Researcher: A phenylalanine lies at the heart of this target site, touched by two of the minibinder's helices. The target is a polyprenyl synthetase from Verrucomicrobiota.

Target sequence: MFRAACEVGTHLAGFPKETTLQAGNFGSSLGIIYQIYDDLVDSFGNPRDINKSLGSDFESGKVTLPLLLLLEEVNDSESANLLSILQQRRDIPQDRKLIVELLGKYHILDKCMEELNSKVRSATACLNGIEEENLISNLKCFLRSFSYKLKNLNDLRTSNFLAV

Starting binder: SFIEYLKEKFPDKKDVFKEFVEYAENGGKISEDDIIAFLEYIFDDEELFVEALAVIAKFAKNN

Backbone model:
Amino acid sequence: MFRAACEVGTHLAGFPKETTLQAGNFGSSLGIIYQIYDDLVDSFGNPRDINKSLGSDFESGKVTLPLLLLLEEVNDSESANLLSILQQRRDIPQDRKLIVELLGKYHILDKCMEELNSKVRSATACLNGIEEENLISNLKCFLRSFSYKLKNLNDLRTSNFLAV
Amino acid sequence: SFIEYLKEKFPDKKDVFKEFVEYAENGGKISEDDIIAFLEYIFDDEELFVEALAVIAKFAKNN
Repeated sequence: MFRAACEVGTHLAGFPKETTLQAGNFGSSLGIIYQIYDDLVDSFGNPRDINKSLGSDFESGKVTLPLLLLLEEVNDSESANLLSILQQRRDIPQDRKLIVELLGKYHILDKCMEELNSKVRSATACLNGIEEENLISNLKCFLRSFSYKLKNLNDLRTSNFLAV
Repeated sequence: SFIEYLKEKFPDKKDVFKEFVEYAENGGKISEDDIIAFLEYIFDDEELFVEALAVIAKFAKNN
């Protein structure tokens, strides 16, 4: 777990307890960013750029960020249809077409990107409480390492959901 | 760069990770650009990325 890695690593390096707790909060935020990134690539990634099947989370019955945000936006009729699909069948082509249409209608990909960016800001804010400049610099390198991956998210498409 | 040298010497990501961390722990000087390139290289291996997070504070004490 990302939080534990930050807390234990910082503690073993000899930093004060307050610093280890703040590093742990950064680690927790970073773990959420990493998970959102994986969910978005799995849901909306270009199948030609990925060596494994897309939509493994959907097929396994996991409710990820795109579906959570969609359920918050849909009307009562759409909600009933979507919940029926999630409870009974997740790989029928007609069900995929409905979900892709709803994801587009409610701009869910854009909302997921906004959530990711919000978590990046939260992780950055966690660093403002740390006084040790060299530690801040090193932890910031993790956020900077996302810059390349975040640029690749421009290739995400709603129509890629469960594409084969 | 240091990370490119390691990548040429060691084809396995785990070996590159080990050598990078050992160099840093033995007092080797590592720039921020080297750390970023290293993290970009291991990014897709979540276990290595989390392990890097566990050791990064040691680099701050040695600098």

Modeller: That is target F142. Binder helix 3 runs along target C141, R144 and S145, while helix 4 covers target F2, C6 and F15. These structures and their effects on binding may be believable, but all are computed rather than measured.

Researcher: Taking the start as the reference, what does the binder variant E40S+D45N do?

Modeller: It is about level by the score, so the reference stays. On helix 3, S40 touches target Y148 where glutamate touched S145. Loop residue 45 only grazes target Y34 either way.

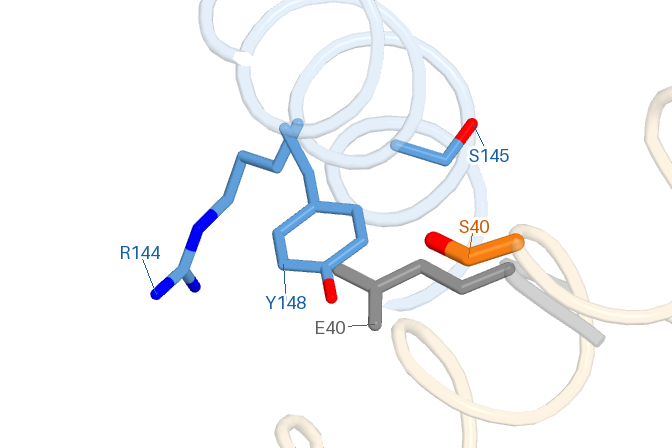
E40S near target R144, S145 and Y148, with the old side chain gray, the new one orange and target residues blue. Only one of the repeated predictions is pictured each time, with dashes for its possible hydrogen bonds; the text counts only contacts that most of the models share.

Researcher: What about I36V+V50I?

Modeller: It is superior by the score and becomes the reference. V36 keeps the contacts with target C141 and R144, while the longer I50, on helix 4, reaches target M1 as well as F2. Binder D33 also gains a salt bridge to target R144. Either mutation could be responsible.

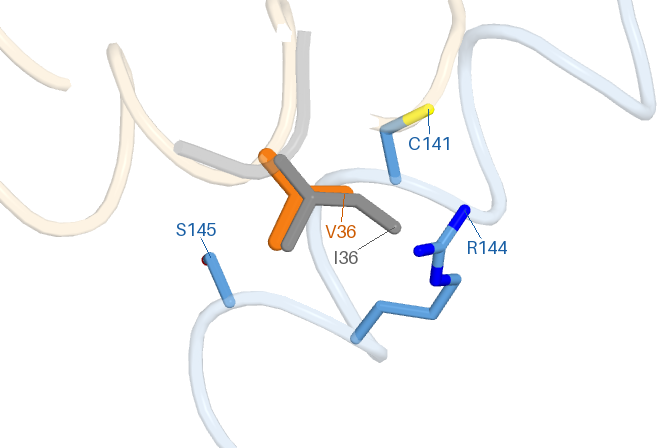
I36V beside target C141, R144 and S145.

Researcher: And A52L+L53F, on helix 4?

Modeller: Far inferior by the score. L52 presses on target F142, which alanine only brushed. L53 sat among target F2, A5, C6, L30 and F142; phenylalanine leaves A5 and extends to target F26 and G27. Binder D44 loses its salt bridge to target K149, so the added bulk may shift the binder.

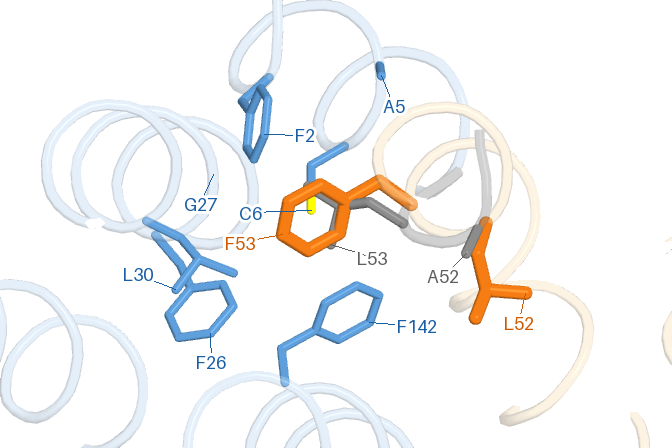
A52L+L53F among target F2, C6, F26, L30 and F142.

Researcher: How does A57I fare?

Modeller: It roughly ties with the reference and is not kept. Alanine touches only target G9, while isoleucine also reaches target C6, T10, L135 and L139. The contacts don't explain why this brings no gain.

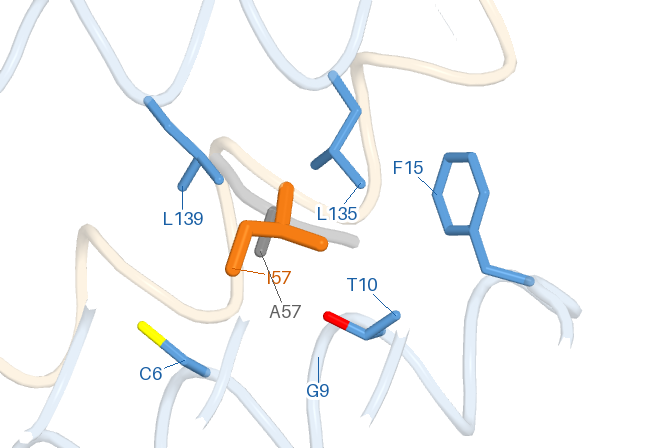
A57I with target C6, G9, T10, L135 and L139.

Researcher: What happens with A52L+L53R?

Modeller: By the score it is far inferior, and the binder cannot be placed reliably. Arginine would bring a charge into the nonpolar surroundings of L53, a plausible cost, but A52L is shared with the earlier losing pair and could also be to blame.

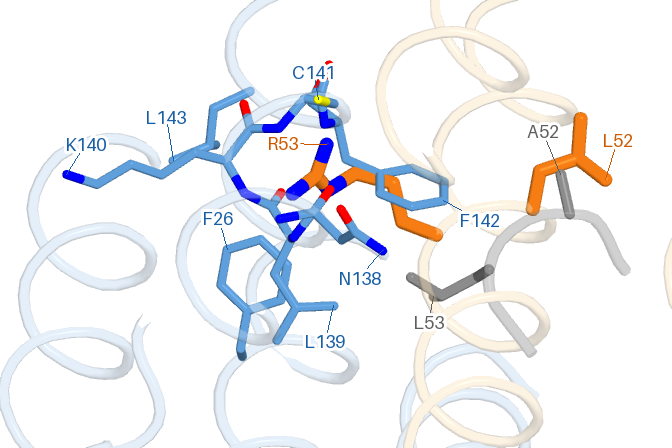
A52L+L53R laid onto the reference pose, near target F26, L139 and F142.

Researcher: And I35T+E46L?

Modeller: That variant is inferior. L46 removes a negative charge near target D38 and touches target F2, but loses the backbone hydrogen bond to target Y34. T35 still meets target C141, though threonine offers less nonpolar surface, and binder L39 loses target S145. These losses may outweigh the relief from repulsion.

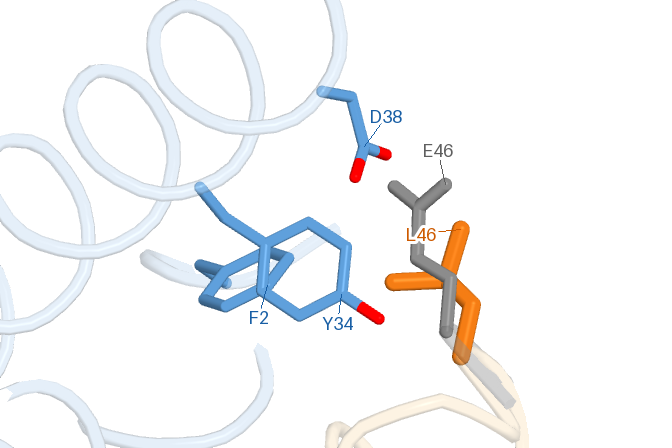
E46L beside target F2, Y34 and D38.

Researcher: What of E32A+F43L, both on helix 3?

Modeller: It is far inferior by the score, with no dependable model of the complex. E32 had a hydrogen bond to target S137 and a salt bridge to R144, while F43 lay against target Y34, Y37, F146 and K149. Alanine cannot make those polar links, although the two mutations' effects are not separated.

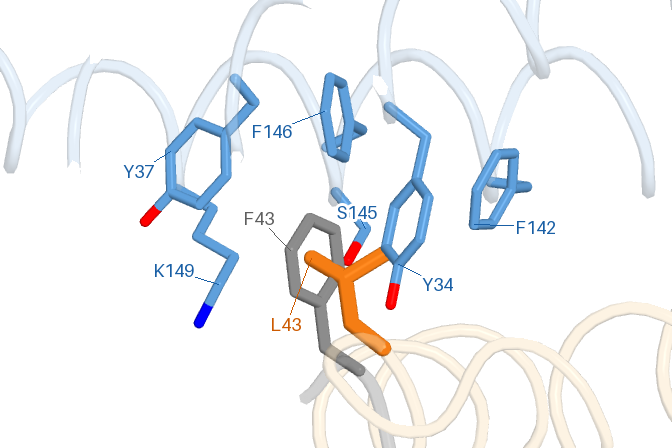
F43L among target Y34, Y37, F146 and K149.

Researcher: How about D33Y+A60I?

Modeller: Also far inferior, and where it would sit is uncertain. Tyrosine gives up the charge that paired D33 with target R144. Isoleucine may crowd the spot where A60 met target F15, N134 and L135.

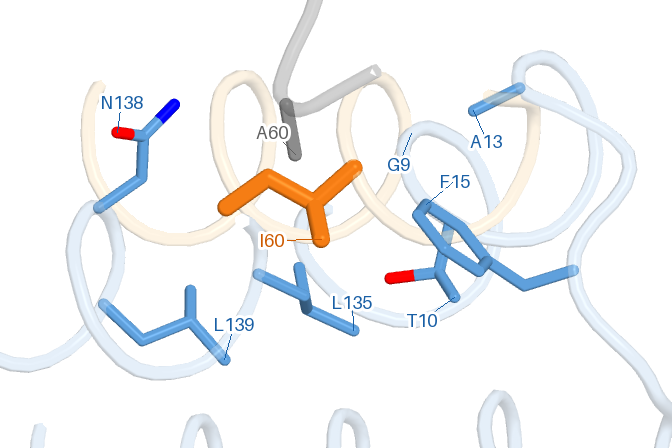
A60I laid onto the reference pose, near target F15, L135 and N138.

Researcher: What does F43I+A57I give?

Modeller: A variant superior by the score, and the new reference. I43 keeps the backbone hydrogen bond to target Y34 and contacts with F146 and K149, but sheds the ring's packing against target Y34 and Y37. I57 trades target G9 for C6, T10, F15, L135 and L139, a largely nonpolar patch suited to isoleucine. Binder A60 gains target N138, and binder A54 loses target A5. Since A57I alone was level, F43I appears to contribute, by itself or through the pairing.

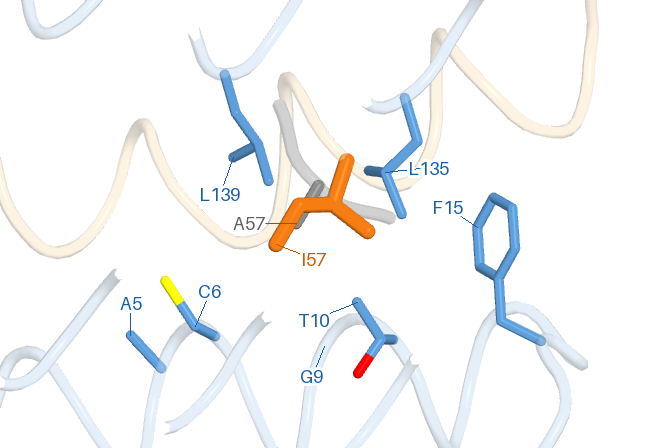
A57I among target C6, T10, F15, L135 and L139.

Researcher: And I50V+K61R?

Modeller: It is inferior to the reference. R61 keeps lysine's contacts with target A13 and F15 and adds hydrogen bonds to the backbone of target A13 and G14. V50 touches target M1 as well as F2. These added contacts leave the decline unexplained.

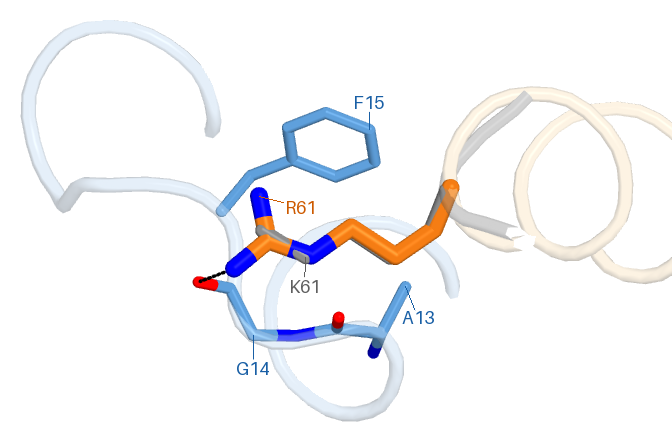
K61R beside target A13, G14 and F15.

Researcher: What about F49I+I50W, on helix 4?

Modeller: The score marks it far inferior. I49 holds target F142 and F146 but loses F2 and Y34, which the ring reached. W50 adds target M1 to F2. On helix 3, both salt bridges to target R144 disappear, suggesting a disturbance across the interface.

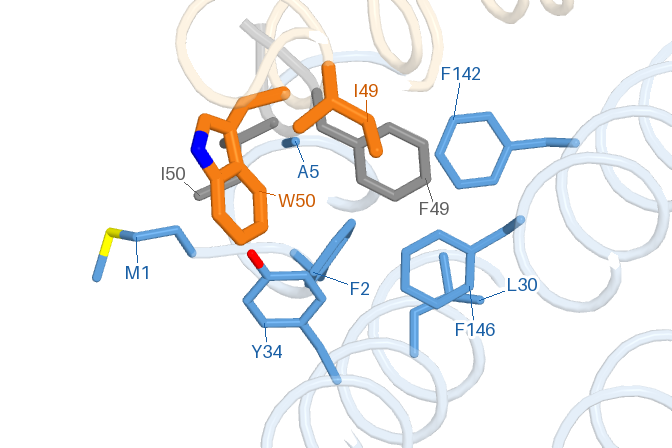
F49I+I50W with target M1, F2, Y34, F142 and F146.

Researcher: How does A52W+K61V compare?

Modeller: It is far inferior. Residue 52 still meets target F142, and residue 61 target A13 and F15. However, binder E32, D33 and V36 lose their respective links to target S137, R144 and C141. Tryptophan may wedge helix 3 away, though valine could contribute too.

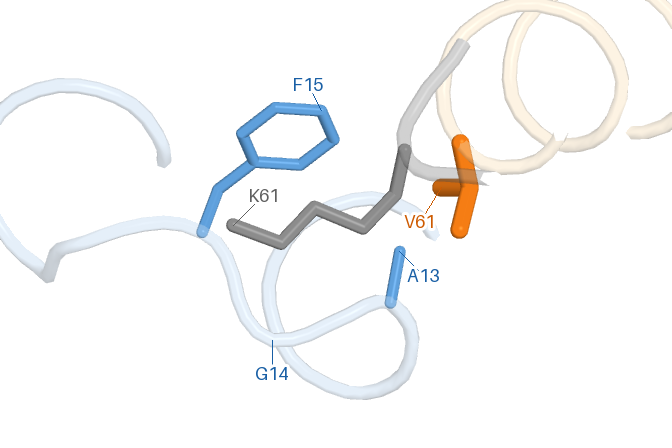
K61V beside target A13, G14 and F15.

Researcher: And F49Y+A60V?

Modeller: About even by the score, so neither mutation is kept. Y49 preserves the ring's contacts and adds hydrogen bonds to target S145 and the backbone of target F142, while V60 adds target F15. Burying a hydroxyl costs its bonds to water, which may cancel the benefit.

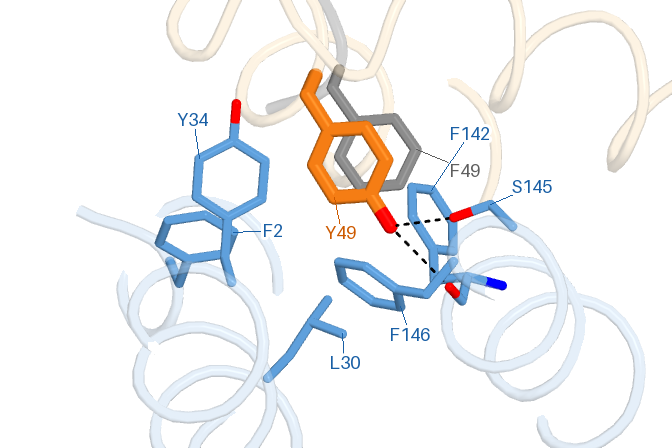
F49Y among target F2, Y34, F142, S145 and F146.

Researcher: What comes of S31T+V36E?

Modeller: It is far inferior by the score. Loop residue 31 has no lasting target contact in either form. E36 still touches target C141 and turns valine's packing on target R144 into a salt bridge, but binder D33 loses its own. A further acid near binder E32 and D33 may repel them and compete for that arginine.

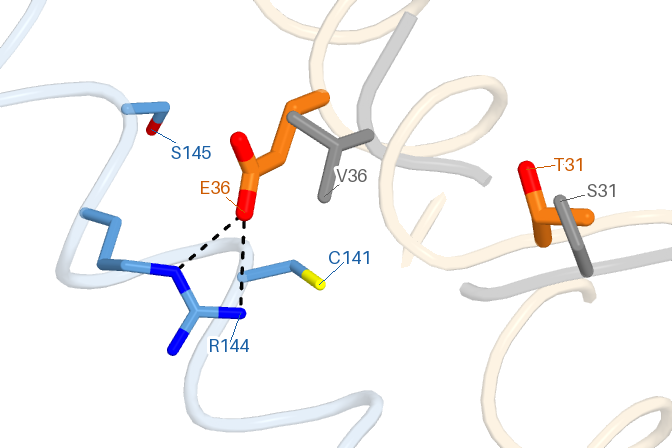
S31T+V36E with target C141, R144 and S145.

Researcher: What does F49I do alone?

Modeller: It too is far inferior. Isoleucine keeps target F2 and F142 but loses Y34 and F146. Binder E46 loses its backbone hydrogen bond to target Y34, and binder A52 parts from target F142. This mutation is damaging without I50W, probably because a short branched side chain cannot span the aromatic cluster as phenylalanine or tyrosine can.

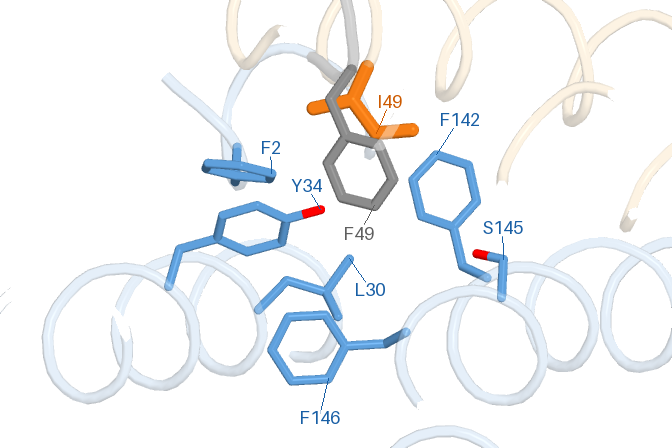
F49I among target F2, Y34, F142 and F146.

Researcher: How about I50T+L53Y?

Modeller: Far inferior by the score. T50 touches target M1 as well as F2. Y53 leaves target F2, A5 and L30 for G9, L139 and a hydrogen bond to T10, while binder I57 loses target C6 and binder E46 its hydrogen bond to target Y34. The ring may fit poorly in leucine's space, though no variant changes position 53 alone.

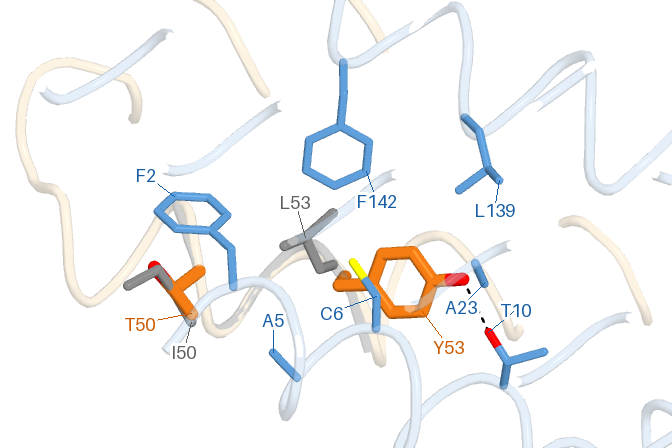
I50T+L53Y with target F2, C6, T10, L139 and F142.

Researcher: And A60S?

Modeller: It is superior by the score and becomes the reference. Alanine rested against target N134, L135 and N138; serine keeps L135 and hydrogen-bonds to N138. Binder I43 regains target Y37, while binder L53 loses target F2 and binder I56 its backbone hydrogen bond to target N138. A small hydroxyl seems to suit this polar rim.

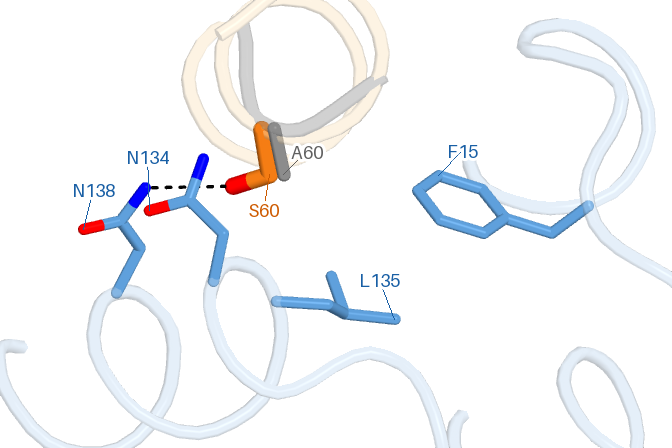
A60S near target F15, N134, L135 and N138.

Researcher: Which design is best overall?

Modeller: The one carrying I36V+F43I+V50I+A57I+A60S. It is far superior to the start by the score, and its interface is predicted with confidence.

Final binder: SFIEYLKEKFPDKKDVFKEFVEYAENGGKISEDDIVAFLEYIIDDEELFIEALAVIIKFSKNN

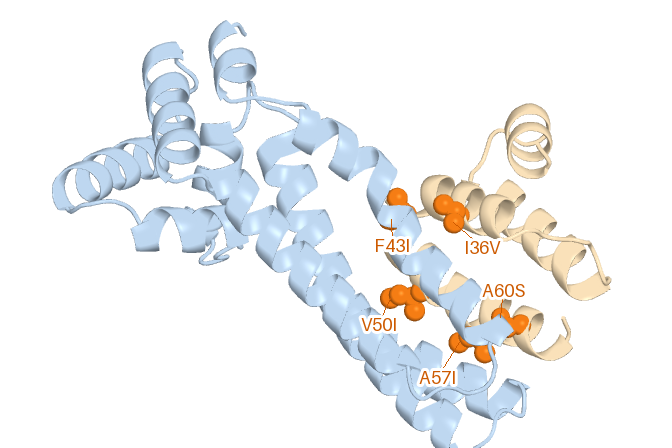
The final complex, with the target pale blue, the binder pale orange and side chains that differ from the start as orange spheres.

Researcher: So what does this target want from a binder?

Modeller: The predictions favor a closely fitted nonpolar core around target F142, built from binder L39, F49, A52, L53 and I56. The clearest preference is for an aromatic ring at binder position 49. Isoleucines suit the flanks: 43 against target Y37 and F146, 50 against target F2, and 57 between target C6 and L139.

At the edges, they favor acids at binder 32 and 33 facing target R144, a small nonpolar residue at 36, and serine at 60 to bond with target N138. Binder D44 pairs with target K149, and binder K61 lies along target A13 to F15.

They argue against removing the ring at binder 49. Less certainly, since those mutations came in pairs, they disfavor bulk at 52, rings or charge at 53, another acid at 36, and losing the acids at 32 or 33. Extra contacts alone do not ensure better predicted binding.